Variants of an antibody Fv against a Nonomuraea AMP-binding enzyme C-terminal domain-containing protein

The target was an AMP-binding enzyme C-terminal domain-containing protein from Nonomuraea, and the sequence used may represent a single domain of it.

Target sequence: MVIQLTMRQAHGLPLPASPVDGIRIMALLPAGWHKDLAQATGAIVIRVRPDEPLTSAQVGERVREILASPEVDRWELVGCHRLVTRNAREDDR

The site comprised helical residues I23, R24, M26, A27, L28, R62, E65 and I66, the loop from L29 to W33, strand residue K35, and further loop residues D51, E52, P53, S69 and E71. The binder was an antibody Fv.

Starting design: VH: QVQLVQSGAEVKKPGASVKVSCKAFGYTFTHYRIHWVRQAPGQGLEWVGWINPDTGYTNYAQKFQGRVTMTRDTSISTAYMELSRLRSDDTAVYYCAREYLTADTLRIWGQGTMVTVSS VL: DIQMTQSPSSVSASVGDRVTIACRASESIFLYLNWYQQRPGKAPQLLIYATKYLHSGVPSRFSGSGSGTDFTLTINSLQPEDFATYYCQQYDSSPWTFGGGTKLEIK

Co-folded model of the target and the binder:
Amino acid sequence: MVIQLTMRQAHGLPLPASPVDGIRIMALLPAGWHKDLAQATGAIVIRVRPDEPLTSAQVGERVREILASPEVDRWELVGCHRLVTRNAREDDR
Amino acid sequence: QVQLVQSGAEVKKPGASVKVSCKAFGYTFTHYRIHWVRQAPGQGLEWVGWINPDTGYTNYAQKFQGRVTMTRDTSISTAYMELSRLRSDDTAVYYCAREYLTADTLRIWGQGTMVTVSS
Amino acid sequence: DIQMTQSPSSVSASVGDRVTIACRASESIFLYLNWYQQRPGKAPQLLIYATKYLHSGVPSRFSGSGSGTDFTLTINSLQPEDFATYYCQQYDSSPWTFGGGTKLEIK
């Protein structure tokens, strides 16, 4: 099961995009989750596969707690969606 | 105040089992994994495994697979680690530690439980 | 299993010195490396997570660096309270493994 995380800079922070923050968030996510940094400029988009059977709600809750860390608290989770994979799905491209 | 409080020291004979408890205070118990890490006298740290208190899902180091069982009772915010078929090289301090979501792996540690296995 | 090799196994240093501790992983662990401090008779305490980020309340004289397989912990201007054993720990893959430890003794 793959879950797509979408993060944007918190409201009221006029900072430019920072590709380093995507790597920083990647390093703070649970290491047992398989992770892919799909977008690092503008919004940060990370796709994860947890190492246990978690729902997208449970994943979102954990990610929001991680994003409360001072190192990355300028980012907020704005999307947390299960990517549904069917045989030959378009998002495989 | 966030803390983990472990059960008292145990002395066991080879072949017996031991069950160590870890009671959580000051946070929502089901939100964070509990890890178990042991330390033999004068030696380094060795990871035993973790439990997700919300789901009961566990992940054990292969070395302990078949001898360790991790459980929890969410009604009293308590995690347990049971180790069976004890042998003298299982003598160690056993720590529980809370996994963190905020970039920290193991910030909150219990005080440790000494388990001594001797004939 | 990923083996973590720490060096040196022990070091004696004076207050004010700079101390560097090395940790090497047997295969790449990206940035998934923590450092812990353990004072005698106490549980370990987290110092550094994700290779280089100081845990809350940790003095700025501690720093971490590295990536992949080679990592270092540096203590600048060593203080008497830094007498402890230091462990690296990878959390890239199960089982989580620790280095053998580095005992820091204050002269």

Numbering runs sequentially along each chain rather than by an antibody scheme, and binder residues are labelled heavy or light. All structures and binding effects described here were predicted by computation, and none was measured. Each candidate was made from the current lead and compared with it, beginning with the starting design.

For heavy T55Y and Y57K with light F30Y and Y49V, the model expected binding to fall. The heavy edits lay in CDR-H2, and the light edits in CDR-L1 and the framework, respectively. Neither the starting design nor this candidate could be placed reliably on the target, so no contacts explained the decline. The starting design remained the lead.

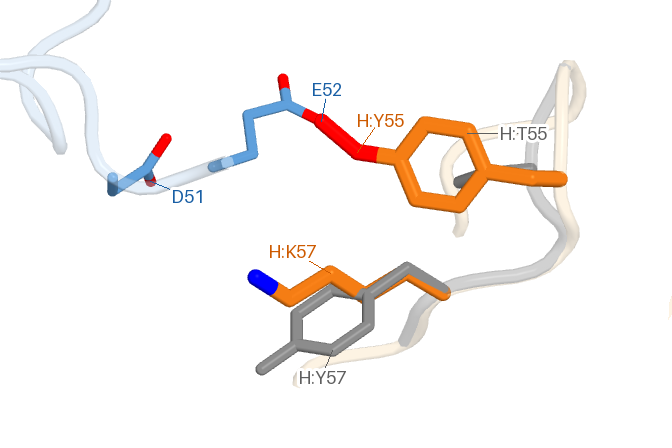
Heavy Y57K and T55Y near target D51 and E52, with the old binder laid onto the new pose, old side chains in gray, new ones in orange and target residues in blue. Here and below, any dashes link polar atoms that lie close in one sampled model; a bond that most other predictions lack is treated as absent in the text.

When heavy T102P was put into CDR-H3, predicted affinity rose. The Fv now took up a defined position, with the proline against target L28 and I66. Proline restricts the backbone and offers a nonpolar ring, so it may have both shaped the loop and suited these hydrophobic residues. This candidate became the current lead.

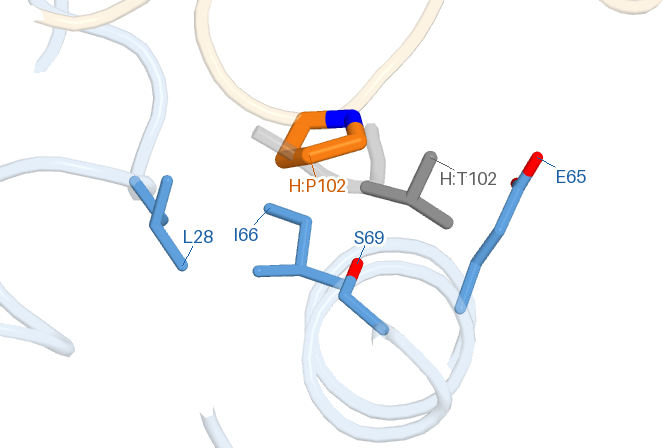
Heavy T102P with target L28, E65, I66 and S69.

With heavy D104N in CDR-H3, predicted affinity was essentially unaltered. Like the aspartate, the asparagine rested on target P30 and hydrogen-bonded to the backbone of target A31, suggesting that these contacts did not require a negative charge. The edit was not kept.

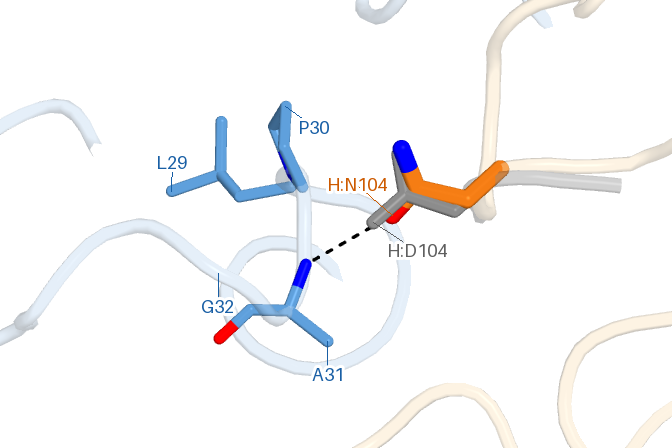
Heavy D104N with target L29, P30, A31 and G32.

For light F30S and Y32E, both in CDR-L1, the model expected binding to fall sharply. In the lead, light F30 lay against target I23, M26 and A27, while light Y32 touched target A27 and A31 and hydrogen-bonded to target K35 and the M26 backbone. The candidate had no dependable pose. Replacing both rings was poorly tolerated in this background, although the effects could not be separated, and the lead stood.

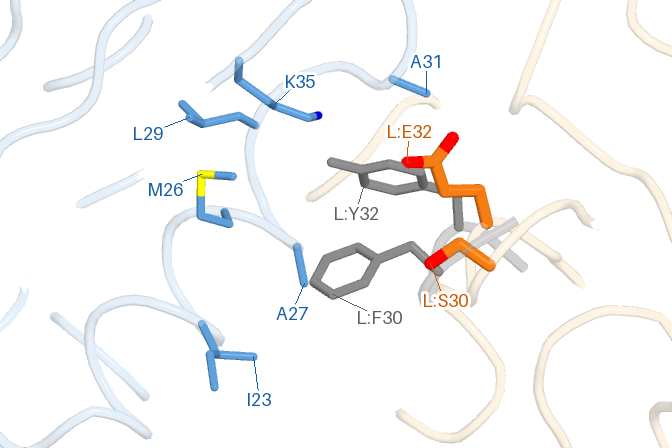
Light Y32E and F30S with target I23, M26, A27, L29, A31 and K35.

When heavy D104S and light K52T were introduced together, predicted affinity rose markedly. The serine kept the hydrogen bond to the target A31 backbone and packed against A31, where the aspartate had leaned on target P30. Light position 52, in CDR-L2, made no lasting contact before or after. Elsewhere, heavy L101 gained packing with target P30, and light A50 with target A27. Light Y32 left target A31 and exchanged its hydrogen bond to target K35 for packing, and heavy R33 no longer sat near the like charge of target R62. A smaller side chain may have let CDR-H3 settle more favorably, but neither edit was tested alone. Both were carried forward.

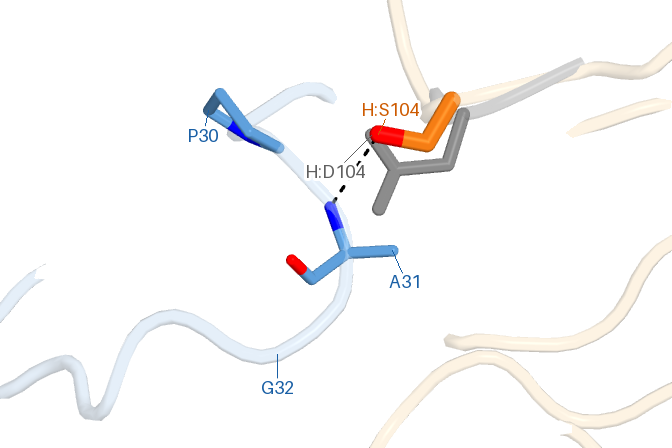
Heavy D104S with target P30, A31 and G32.

With heavy S104G and light F30W, predicted affinity was severely compromised. Glycine removed the side chain of a residue that had bonded to and packed against target A31, and tryptophan enlarged a ring that had rested on target I23 and A27. No reliable complex emerged to show what each edit did, and neither was kept.

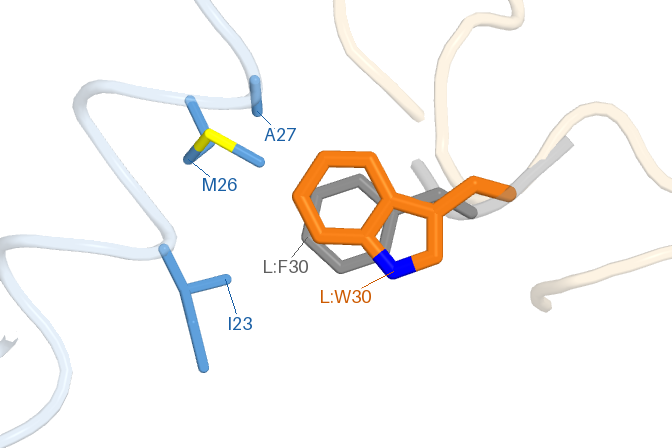
Light F30W with target I23, M26 and A27.

For heavy R33H, W50D and Y57N with light Y53N, the model expected binding to fall steeply. Heavy R33 in CDR-H1 had formed salt bridges with target D51 and E52. In CDR-H2, heavy W50 had lain against target E52, and heavy Y57 against target E52 and P53. Light Y53 in CDR-L2 had covered target L28 and E71. The candidate could not be placed with confidence, plausibly because it gave up aromatic surface and a complementary charge while bringing an acid toward an acidic loop. The lead was unchanged.

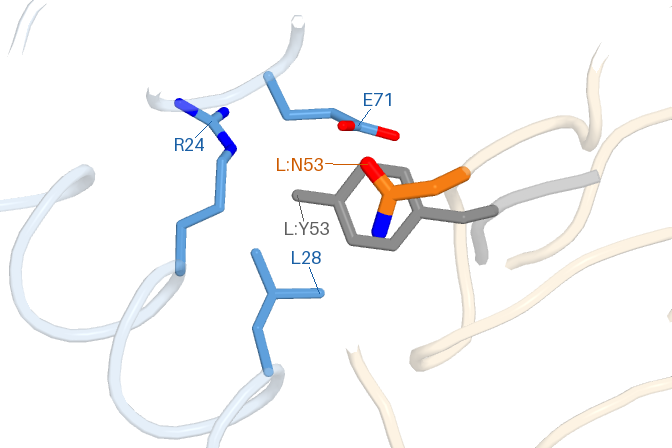
Light Y53N with target R24, L28 and E71.

When heavy Y32R was combined with light F30S, D92F and W96L, predicted affinity rose. Heavy Y32 in CDR-H1 had only grazed target E65, whereas the arginine formed a salt bridge with it. Light S30 kept just a faint touch on target I23, where the phenylalanine had packed against I23 and A27. In CDR-L3, light position 92 remained marginal to target G32, and light L96 merely brushed target A31, where the tryptophan had covered A31 and G32.

Elsewhere, heavy S104 gained contact with target P30, light L31 shifted from target A27 to I23, and light Y32 packed against target M26 instead of bonding to its backbone. The salt bridge may have outweighed the lost packing, but no edit was isolated. All four passed into the current lead.

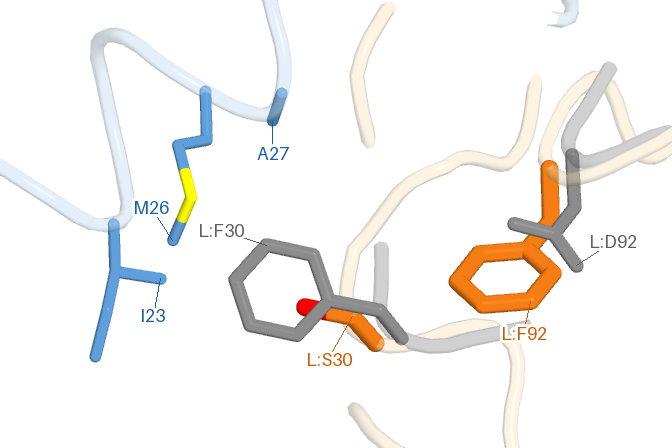
Light F30S and D92F with target I23, M26 and A27.

With heavy S104Y and light Y91E, predicted affinity was greatly reduced. Heavy S104 had engaged target P30 and A31, while light Y91 in CDR-L3 had hydrogen-bonded to the target A27 backbone and packed against target A27 and A31. No trustworthy pose remained. Added bulk, a charge beside the nonpolar alanines, or both could have been responsible, and the edits were dropped.

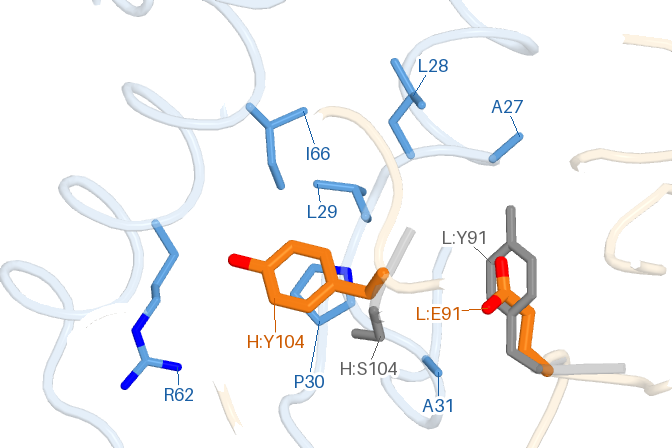
Heavy S104Y and light Y91E with target A27, L28, L29, P30, A31, R62 and I66.

For heavy Y57F, the model expected binding to hold. Phenylalanine lay against target E52 and P53 just as tyrosine had, which suggested that the hydroxyl contributed little. The current lead retained tyrosine.

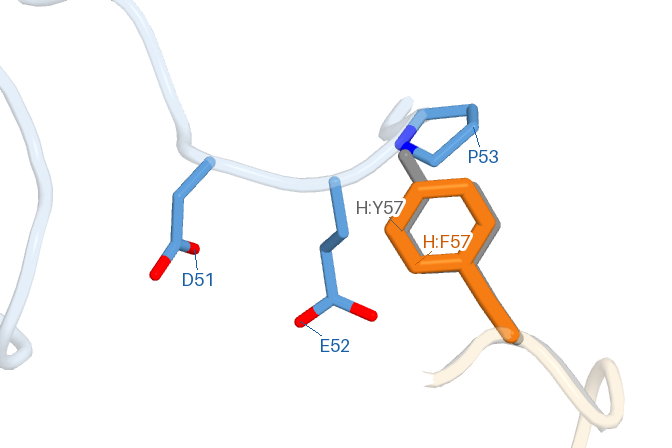
Heavy Y57F with target D51, E52 and P53.

When heavy A103V was put into CDR-H3, predicted affinity fell sharply. The alanine had shared a backbone-to-backbone hydrogen bond with target L28, and the valine candidate had no well-defined placement. Such a bond needs the main chains to approach closely, which a bulkier, beta-branched side chain may have prevented. Alanine was kept.

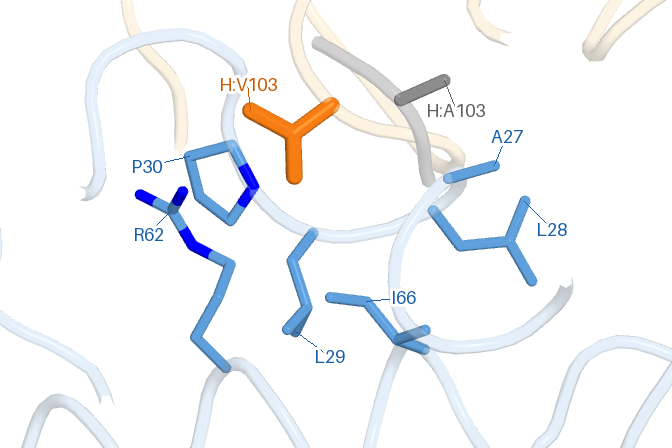
Heavy A103V with target A27, L28, L29, P30, R62 and I66.

With light Y32E alone, predicted affinity was improved. The tyrosine had packed against target M26, A27 and K35. The glutamate gave up M26, kept the other contacts and added a salt bridge to target K35, while light L31 regained target A27. Charge pairing with the lysine was the likely benefit, and this candidate became the current lead. It now held both light S30 and E32, the pair that had fared so badly earlier, so their effect appeared to depend on the edits adopted in between.

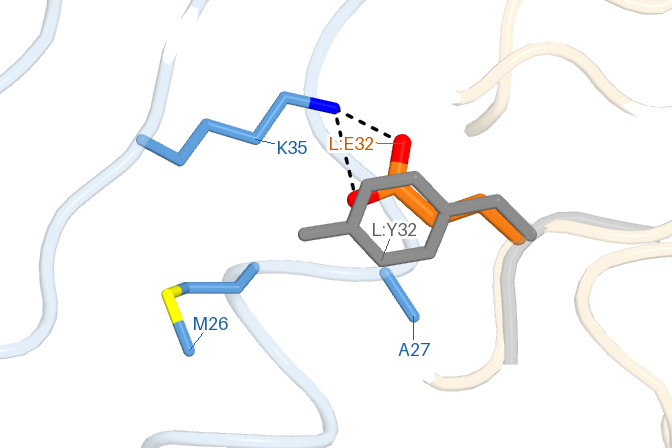
Light Y32E with target M26, A27 and K35.

For heavy N52Y and light Y49R, the model expected binding to fall substantially. Heavy N52 in CDR-H2 had hydrogen-bonded to target E52. Light Y49, a framework residue, had packed against target L28 and E71 and hydrogen-bonded to the latter. The candidate's position was uncertain, leaving no evidence that the arginine paired with that glutamate. Crowding at the first position or loss of the ring at the second may have contributed, and neither edit was adopted.

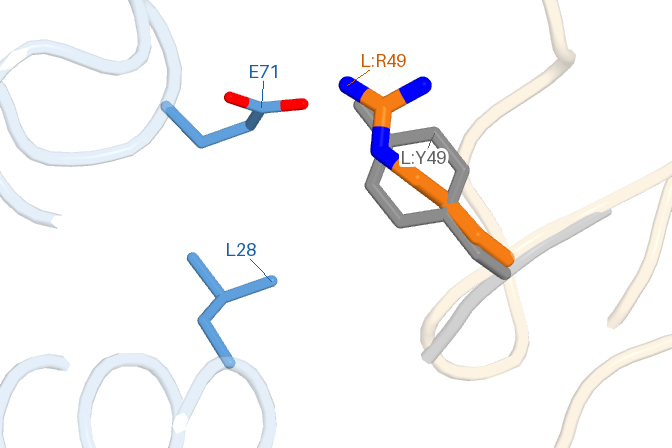
Light Y49R with target L28 and E71, the variant laid onto the earlier design's pose.

When light S93T was put into CDR-L3, predicted affinity held. Serine and threonine both only skimmed target G32, as might be expected at the rim of an interface. Light L31 lost its contact with target A27 at no evident cost, and the lead stayed as it was.

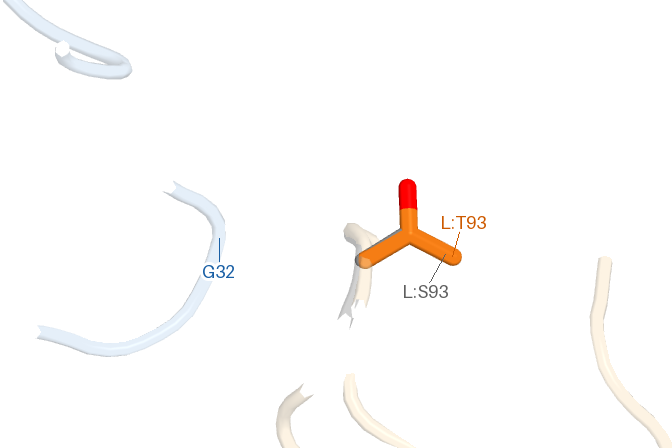
Light S93T with target G32.

With heavy P102M and light Y91M, predicted affinity was heavily compromised. The proline had sat against target L28 and I66. The tyrosine had packed against target A31, hydrogen-bonded to the target A27 backbone and shared a main-chain hydrogen bond with target G32. The candidate lacked a reliable pose. Flexible methionines may have been poor substitutes for shaped rings, although the loss could not be assigned to either edit. Both were discarded.

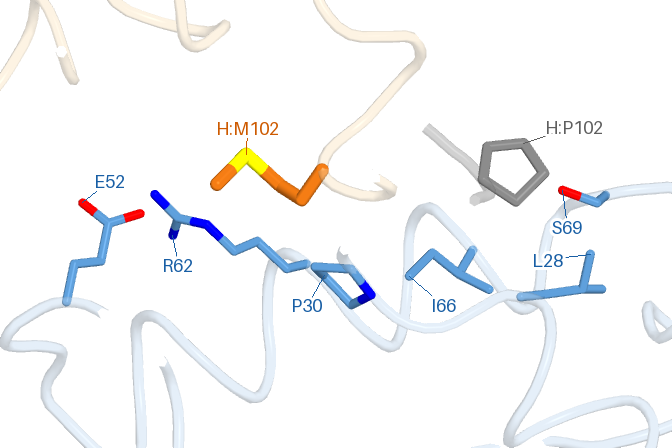
Heavy P102M with target L28, P30, E52, R62, I66 and S69, the variant laid onto the earlier design's pose.

For heavy S104G alone, the model expected binding to fall sharply. The serine had packed against target A31 and bonded to its backbone, and with glycine no dependable complex was obtained. Aspartate, asparagine and serine had all made that bond, so the position seemed to need a short polar side chain rather than smallness alone. Glycine may also have loosened the loop. Serine was retained.

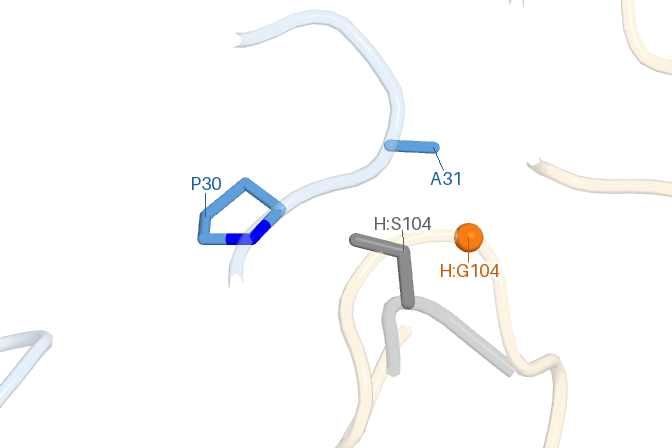
Heavy S104G with target P30 and A31.

When heavy Y57N was introduced by itself, predicted affinity dropped steeply. The tyrosine had covered target E52 and P53, and the asparagine candidate could not be positioned reliably. Since phenylalanine had been tolerated, the aromatic ring was probably what mattered here. The edit was not kept.

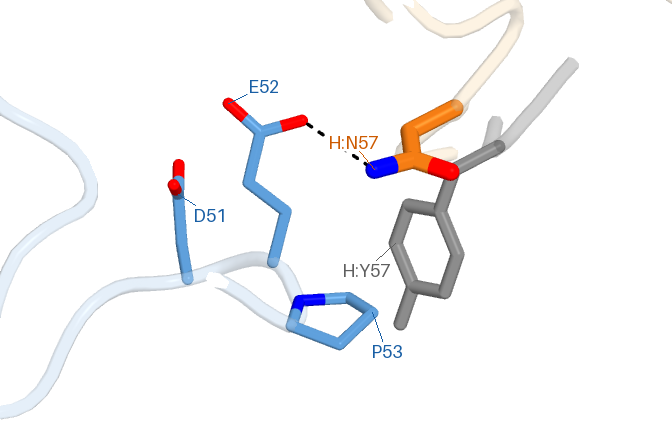
Heavy Y57N with target D51, E52 and P53.

With light F92Q, predicted affinity was about the same. Either side chain made only glancing contact with target G32 and W33, and light L31 lost its packing with target A27. This suggested that the phenylalanine adopted earlier was not essential, though it remained in the lead.

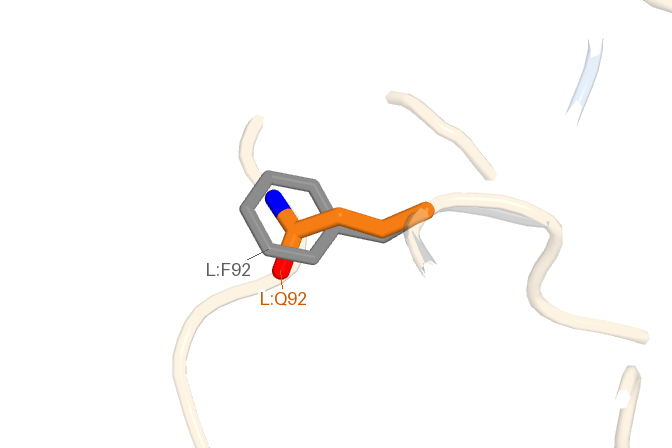
Light F92Q, with no target residue close enough to be drawn.

The best design overall was the lead obtained with the single edit light Y32E. It differed from the start by heavy Y32R, T102P and D104S and light F30S, Y32E, K52T, D92F and W96L. Its predicted binding was far better than that of the starting design, and its interface was modelled with confidence.

Final design: VH: QVQLVQSGAEVKKPGASVKVSCKAFGYTFTHRRIHWVRQAPGQGLEWVGWINPDTGYTNYAQKFQGRVTMTRDTSISTAYMELSRLRSDDTAVYYCAREYLPASTLRIWGQGTMVTVSS VL: DIQMTQSPSSVSASVGDRVTIACRASESISLELNWYQQRPGKAPQLLIYATTYLHSGVPSRFSGSGSGTDFTLTINSLQPEDFATYYCQQYFSSPLTFGGGTKLEIK

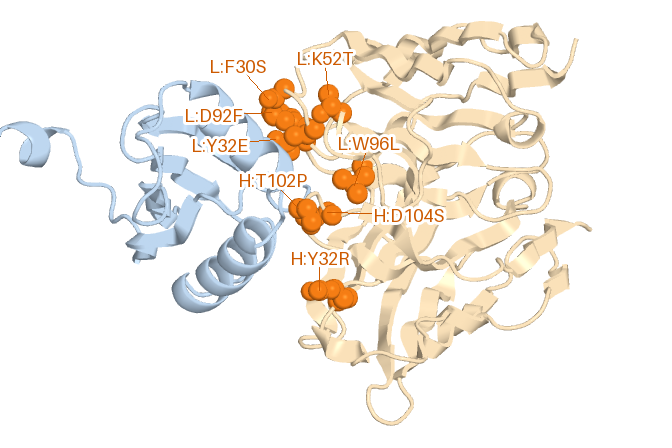
The whole final complex, with the target in pale blue, the binder in pale orange and side chains that differ from the start as orange spheres.

The predictions favored a closely fitted CDR-H3 against the nonpolar patch formed by target L28, P30, A31 and I66. Heavy L101 and P102 supplied hydrophobic packing, a small alanine at heavy 103 bonded through its backbone to target L28, and a short polar residue at heavy 104, serine in the best design, bonded to the target A31 backbone. Around this core they favored complementary charges, with heavy R32 facing target E65, heavy R33 facing target D51 and E52, and light E32 facing target K35, the last apparently dependent on its background.

They also favored an aromatic ring at heavy 57 over target E52 and P53. Heavy W50 and N52 at target E52, light Y49 and Y53 at target L28 and E71, and light Y91 at target A27, A31 and G32 appeared worth preserving, although they were only changed alongside other positions. Light L31 and L96 added nonpolar packing, while light 92 and 93 tolerated the single edits tried. The predictions argued most clearly against valine at heavy 103, glycine at heavy 104 and loss of the ring at heavy 57.